# Substitutions in a minibinder against a sporulation-control protein

The target is a sporulation-control protein from Bacillaceae.

Target sequence: MFSKLMCRFGIGATKIDLVLNKKEFRPGDVIKGEYELTGGRVEQKLKRIETDLLQYEDNRSSVLHQNTILSSSTMKANEQRTIHFSCRLSDAFPPSSEKVSYKFVTRLVFDDGVNSVDHDEFQILV

Starting binder: NEEELPEHYGYPNPFWPPKEYRRYFRLNAREARKNKARGDPTALEDFELVRRRMLEYLRRAAKGDPELREVLEELEEKFEEVLEELQ

Computed backbone of the complex, before any changes:
Amino acid sequence: MFSKLMCRFGIGATKIDLVLNKKEFRPGDVIKGEYELTGGRVEQKLKRIETDLLQYEDNRSSVLHQNTILSSSTMKANEQRTIHFSCRLSDAFPPSSEKVSYKFVTRLVFDDGVNSVDHDEFQILV
Amino acid sequence: NEEELPEHYGYPNPFWPPKEYRRYFRLNAREARKNKARGDPTALEDFELVRRRMLEYLRRAAKGDPELREVLEELEEKFEEVLEELQ
Repeated sequence: MFSKLMCRFGIGATKIDLVLNKKEFRPGDVIKGEYELTGGRVEQKLKRIETDLLQYEDNRSSVLHQNTILSSSTMKANEQRTIHFSCRLSDAFPPSSEKVSYKFVTRLVFDDGVNSVDHDEFQILV
Repeated sequence: NEEELPEHYGYPNPFWPPKEYRRYFRLNAREARKNKARGDPTALEDFELVRRRMLEYLRRAAKGDPELREVLEELEEKFEEVLEELQ
């Protein structure tokens, strides 16, 4: 039933979820968490995990950090994997407010160029 | 073997000690070599992407930091060596 073609449309594909240890941090904190990978209906070869830290200010977005981590792993169907994540926040990032917000956008990229995407919002307190 | 991977996929940041930058390089170089060996035609381009993003970060972090400047010079050379291997 499932094939690589269905996975190109996201059906039965391996998923990635970035799970943060909390959703509220202070300036200079180290955000800790885990990437949780869940294999789909078919085996998929991984290429990389990309994680962008985005800041939104009013109607504008800025990419504060970009990270690319290569992988040669193959995810089997229904396989579960956990990979440690950490990110240190700059002391200079302004606190979250009505006008300023933050999130991670995580992409799991497969060898055929298709990807799975996850979004994780968090706040920086005073 | 969780301890060998505790920050395997973490962000480079300006507060990493030298050994974390070196570990990040080694892990990504290993993965790029494996991908090349299994026939991935974009293994070189992917490693170039890692190089650009990591060195951009490290160059900023190394301003005024002699220890990180030494790491930067070391890793710039090592990136070139691996890129030649991936040709």

Every structure and change in binding described here was computed, not measured.

1. Binder tyrosine 57, which rested against target His65, was changed to methionine. This variant was predicted to bind worse, so the starting binder remained the working design. Met57 still reached His65, but an aromatic ring may pack better against histidine.

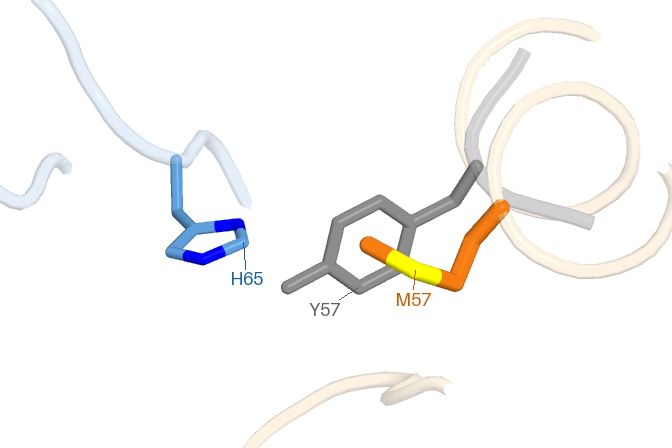
Tyrosine 57 (gray) to methionine (orange), with target His65 (blue). Throughout, dashed lines are the polar contacts of just the one model drawn; the text follows the consensus of the predictions, so the two can differ.

2. This round changed tyrosine 9 to valine and tyrosines 11 and 57 to leucine. On the target, Tyr9 had touched Ile69 and Ile83, Tyr11 a patch including Thr51, Phe85 and Phe104, and Tyr57 His65. In short, better binding was predicted, and this became the working design. Val9 added target Tyr35 and backbone hydrogen bonds with His84 and Ser86, Leu11 kept much of its patch, and Leu57 lost steady contact. Better backbone pairing may explain the gain, though no substitution was isolated.

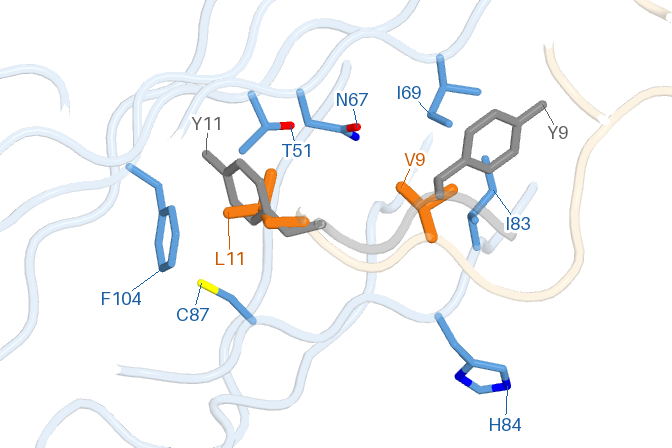
Tyrosine 11 to leucine and tyrosine 9 to valine, with target Thr51, Ile69, Ile83, His84 and Phe104.

3. Asparagine 1, without steady contact, went to glutamine, and leucine 11, against target Phe85, Cys87 and Phe104, to glutamate. The variant was computed to fall far below the working design, with no reliable bound arrangement. Burying a charge among nonpolar side chains is a plausible cause.

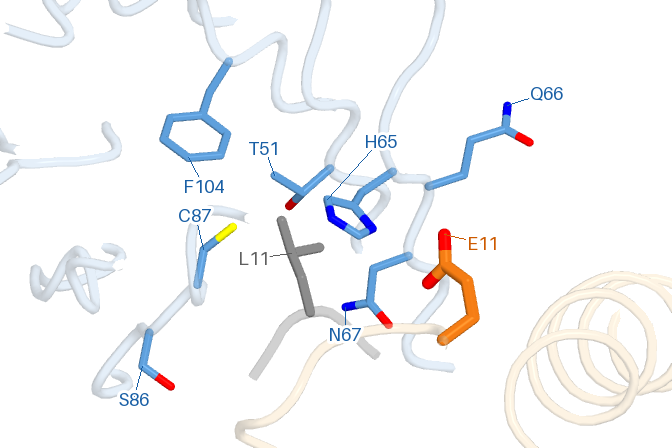
Leucine 11 to glutamate, overlaid on the earlier pose, with target Thr51, Cys87 and Phe104.

4. Proline 6, which grazed target Ile69 and Ile83 from the first helix, became glycine. Given this substitution, the binder was expected to bind worse. Neighboring Leu5 lost target Ser73 and Arg81, perhaps because flexible glycine loosened a segment that gripped the target in this pose.

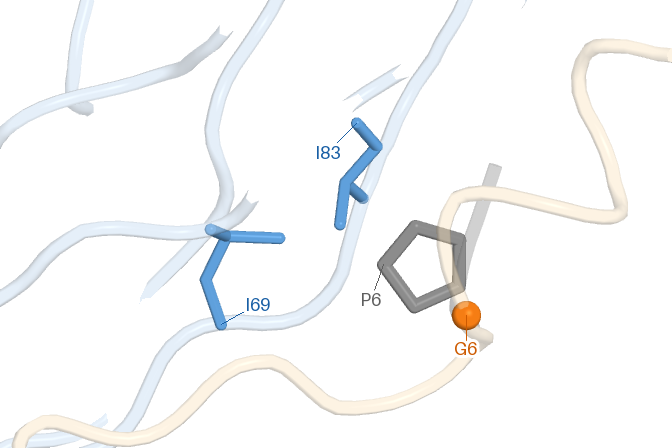
Proline 6 to glycine, with target Ile69 and Ile83.

5. Glutamate 2 went to tyrosine, tyrosine 24 to proline and asparagine 28 to methionine. Glu2 had no steady partner, while Tyr24 had hydrogen-bonded to target Asn67 and Thr68, and Asn28 to the target backbone at Leu70. Together these sharply reduced predicted binding, and the binder could not be placed reliably. Proline may have disrupted the second helix, and methionine cannot replace asparagine's hydrogen bond.

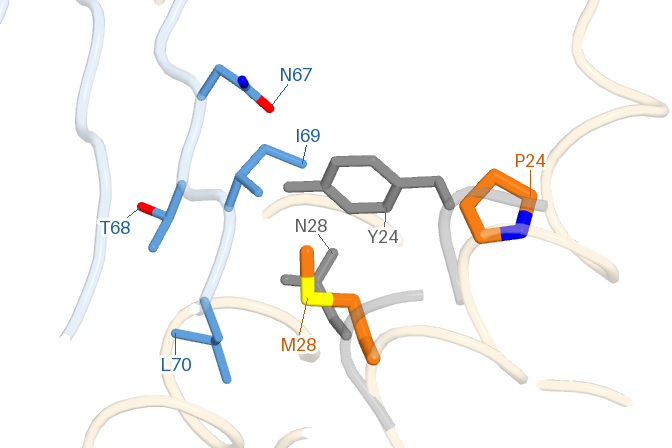
Asparagine 28 to methionine and tyrosine 24 to proline, overlaid on the earlier pose, with target Asn67 through Leu70.

6. Leucine 5, against target Ser73, Arg81 and Ile83, went to valine, and leucine 49, brushing target Glu50 and Thr68, to methionine. This variant was modelled as binding far worse. Met49 reached target Arg48, but Val5 made no steady contact, and binder Glu7 lost its backbone bond with target His84. Valine may have been too short to anchor the first helix.

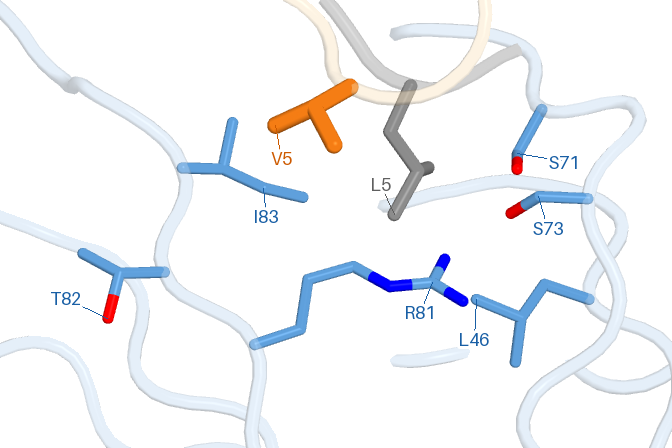
Leucine 5 to valine, with target Ser73, Arg81 and Ile83.

7. Glutamate 4 went to serine, histidine 8 to glutamine and glutamate 31 to asparagine. On the target, Glu4 had grazed Ser73, His8 had contacted His84 and Ser86, and Glu31 had hydrogen-bonded to Ser72's side chain and backbone. The predicted result was much weaker binding. Gln8 lost the hydrogen bond to Ser86, and Asn31 bonded to the backbone of Leu70 instead of Ser72. Either change could have contributed.

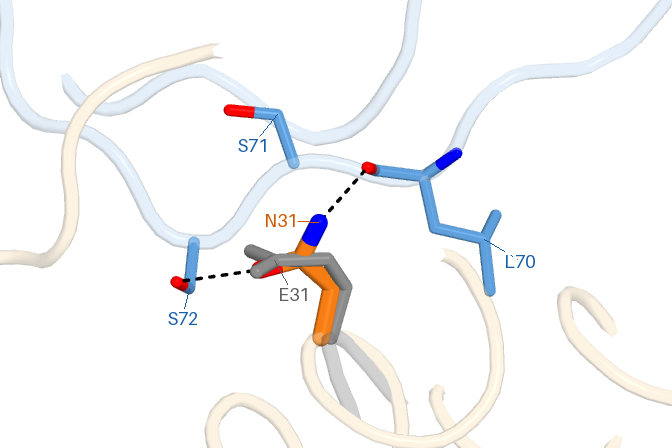
Glutamate 31 to asparagine, with target Leu70, Ser71 and Ser72.

8. Aspartates 40 and 46 went to leucine, and arginine 53 to methionine. Both aspartates had formed salt bridges with target Lys47, Asp46 also with Arg48, and Arg53 had hydrogen-bonded to target Gln66 and Thr68. In prediction, the variant greatly underperformed the working design. No dependable complex emerged, probably because nonpolar side chains could not satisfy these charged and polar partners.

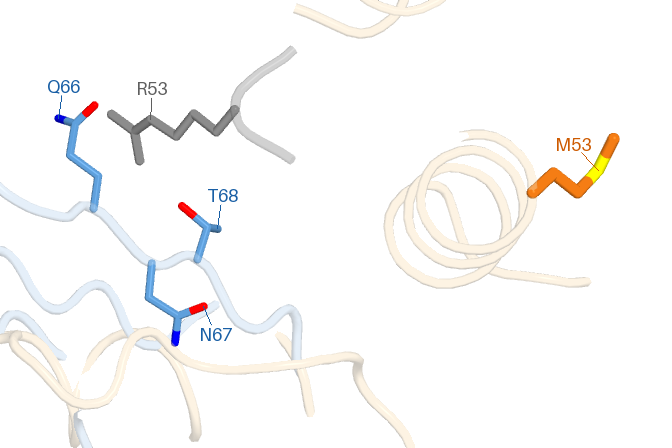
Arginine 53 to methionine, overlaid on the earlier pose, with target Gln66, Asn67 and Thr68.

9. Glutamate 31 went to leucine, and valine 50 and arginine 53 to threonine. On the target, Glu31 had held Ser72, Val50 had covered Thr68 and Leu70, and Arg53 had bonded to Gln66 and Thr68. With these substitutions, the binder was expected to bind far worse. Its placement was uncertain, but leucine lacks glutamate's hydrogen-bonding group and threonine lacks arginine's reach, which may both matter.

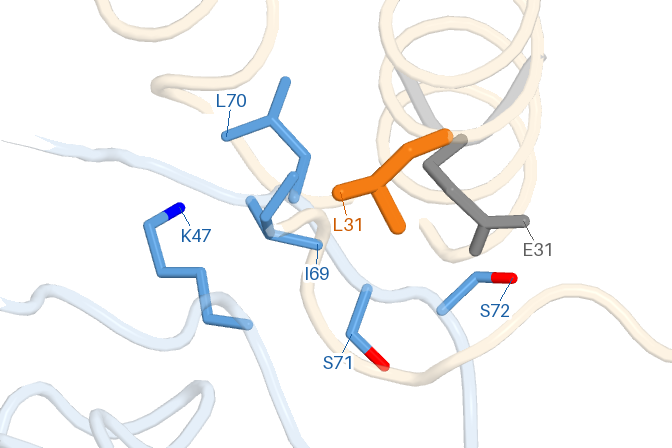
Glutamate 31 to leucine, overlaid on the earlier pose, with target Leu70, Ser71 and Ser72.

10. Leucine 57, which had no steady target contact, became methionine. This boosted predicted binding and entered the working design. Met57 packed against target His65, and binder Gly10 regained a backbone hydrogen bond to target Asn67. Methionine probably reaches farther than leucine, which would let it win here despite losing to tyrosine in round 1.

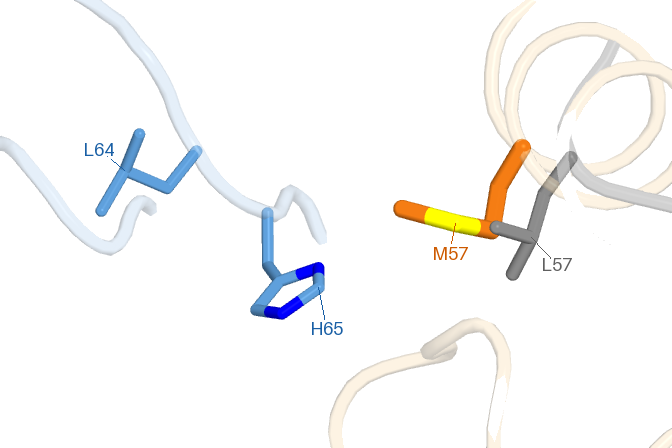
Leucine 57 to methionine, with target Leu64 and His65.

11. Glutamate 3 went to proline and valine 9 to tyrosine. Glu3 had contacted target Ser72 and Ser73, and Val9 had nestled against target Tyr35, Ile69 and Ile83. This variant was predicted to bind far worse. Pro3 lost steady contact, Tyr9 kept only target Ile69 and the His84 backbone bond, and binder Tyr24 and Leu27 came off Ile69. The larger ring may have crowded this site.

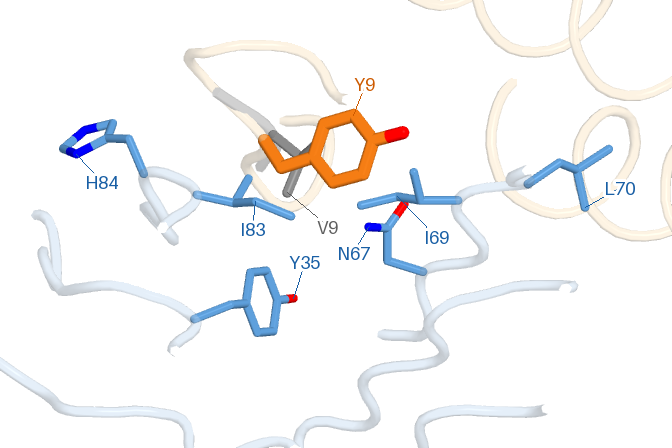
Valine 9 to tyrosine, with target Tyr35, Ile69, Ile83 and His84.

12. Valine 9, with that same packing and backbone bonds to target His84 and Ser86, went to tyrosine alone. In brief, predicted binding was far worse. Tyr9 retained only target Ile69, and binder Leu5 and Glu7 lost contacts too. Tyrosine therefore sufficed for a large loss, apparently fitting poorly in this arrangement.

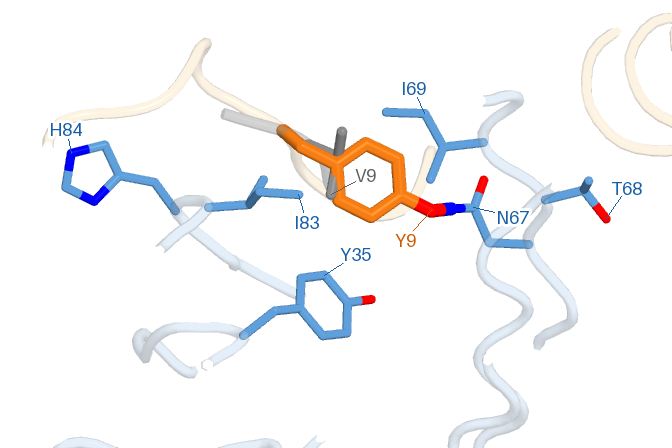
Valine 9 to tyrosine, with target Tyr35, Thr68, Ile69 and Ile83.

13. Valine 9, still against target Tyr35, Ile69 and Ile83, went to tyrosine, while tyrosine 24, against target Thr68 and Ile69, went to methionine. The variant was computed to outperform the working design and replaced it. The pose shifted: Tyr9 merely grazed target Gln55, binder Leu5 lost its packing, and Met24 lay on target Ile69. Binder Phe15 gained target His65 and Phe93 and a backbone bond with Arg88. Only Met24 distinguished this from round 12, so with Tyr9 present it seemingly let the binder's loop take over from the first helix.

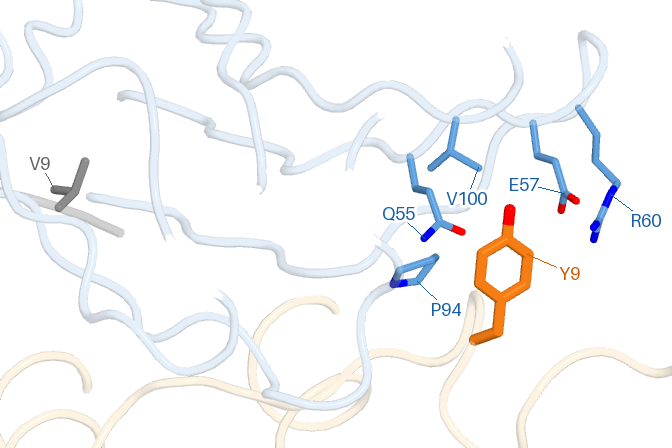
Valine 9 to tyrosine, with the old binder overlaid on the new pose, and target Gln55, Glu57 and Pro94.

14. Asparagine 13 went to histidine, valine 50 to isoleucine and arginine 53 to proline. On the target, Asn13 had skimmed Arg88 and Ser90, Val50 had covered Thr68 and Leu70, and Arg53 had made hydrogen bonds plus a salt bridge with Asp52. So altered, the binder was expected to bind far worse, and no credible pose was found. Proline probably both removed that polar network and distorted the third helix, although it was not tested alone.

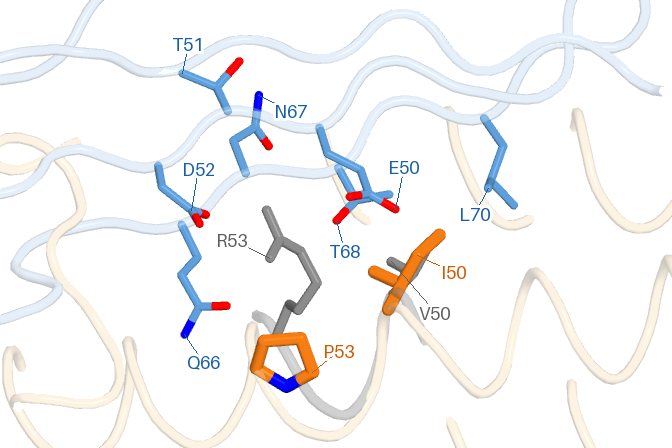
Arginine 53 to proline and valine 50 to isoleucine, overlaid on the earlier pose, with target Asp52, Gln66, Thr68 and Leu70.

15. Proline 6 went to glycine, leucine 11 to tyrosine and phenylalanine 15 to isoleucine. Of these, only Phe15 still had steady contacts, with target His65, Arg88 and Phe93. The combination improved predicted binding and became the working design. Ile15 kept those partners and added target Cys87, Tyr11 brushed target Ala92, and Gly6 stayed free. Isoleucine may fit more snugly, though credit cannot be assigned. Glycine was perhaps tolerated because position 6 had left the interface since round 4.

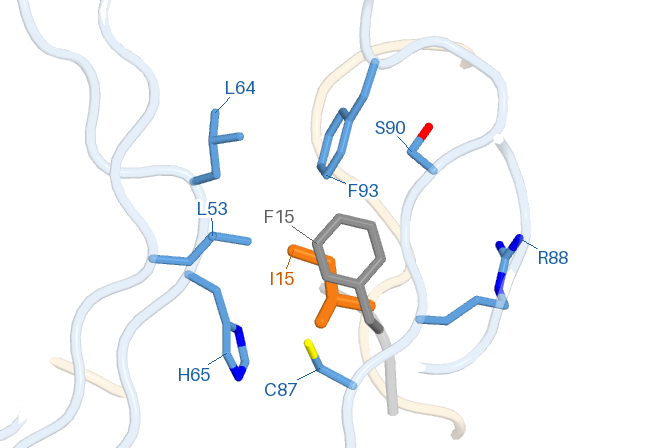
Phenylalanine 15 to isoleucine, with target His65, Cys87, Arg88 and Phe93.

16. Tryptophan 16, lying against target His65 and Asn67, became serine. This variant was predicted to bind far worse. Ser16 made no steady contact and the pose moved, separating Ile15 from target Cys87 and Arg88, and Met24 from target Ile69. A new salt bridge between binder Glu20 and target Arg88 did not compensate, suggesting that the large ring had anchored the loop.

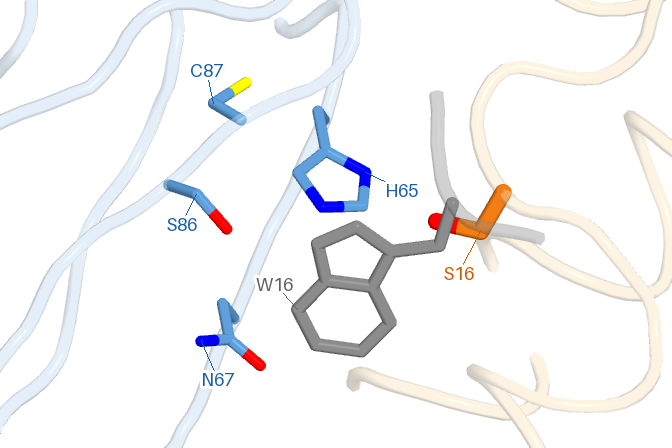
Tryptophan 16 to serine, with target His65 and Asn67.

The best design overall came from round 15 and was predicted to bind far better than the start. Its net substitutions were proline 6 to glycine, phenylalanine 15 to isoleucine, and tyrosines 24 and 57 to methionine.

Final binder: NEEELGEHYGYPNPIWPPKEYRRMFRLNAREARKNKARGDPTALEDFELVRRRMLEMLRRAAKGDPELREVLEELEEKFEEVLEELQ

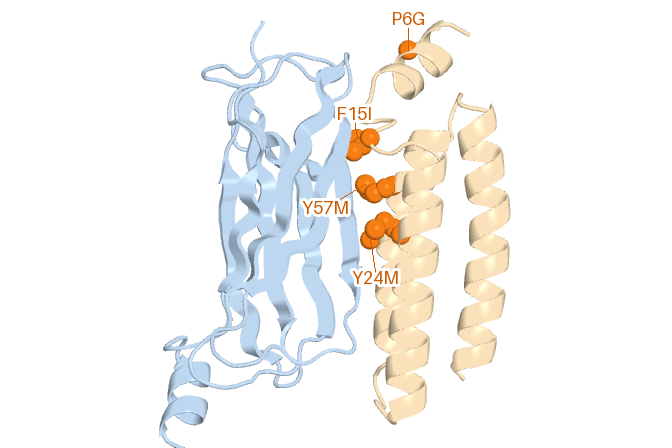
The final complex, with the target pale blue, the binder pale orange and side chains that differ from the start as orange spheres.

Against this target, the predictions favor a hydrophobic binder loop, with Ile15 against target His65, Cys87 and Phe93, its backbone paired with Arg88, and a large aromatic at binder position 16. On the helices, they favor nonpolar side chains with enough reach: Met24 on target Ile69, Val50 on target Thr68 and Leu70, and methionine or possibly tyrosine at 57 on target His65. The favored designs also kept polar partners, tested only in combined substitutions: Asn28 and Glu31 for the target stretch from Thr68 to Ser72, acidic Asp46 for target Lys47 and Arg48, and long, basic Arg53 for target Asp52 and Thr68.

The predictions argue against proline within the second or third helix, nonpolar replacements for those polar residues, and a small residue at 16. Preferences at binder positions 5 to 11 appear to depend on the pose: while that segment gripped the target, Leu5, Pro6, Val9 and an uncharged residue at 11 were favored, but in the shifted pose Gly6 and Tyr9 were accommodated.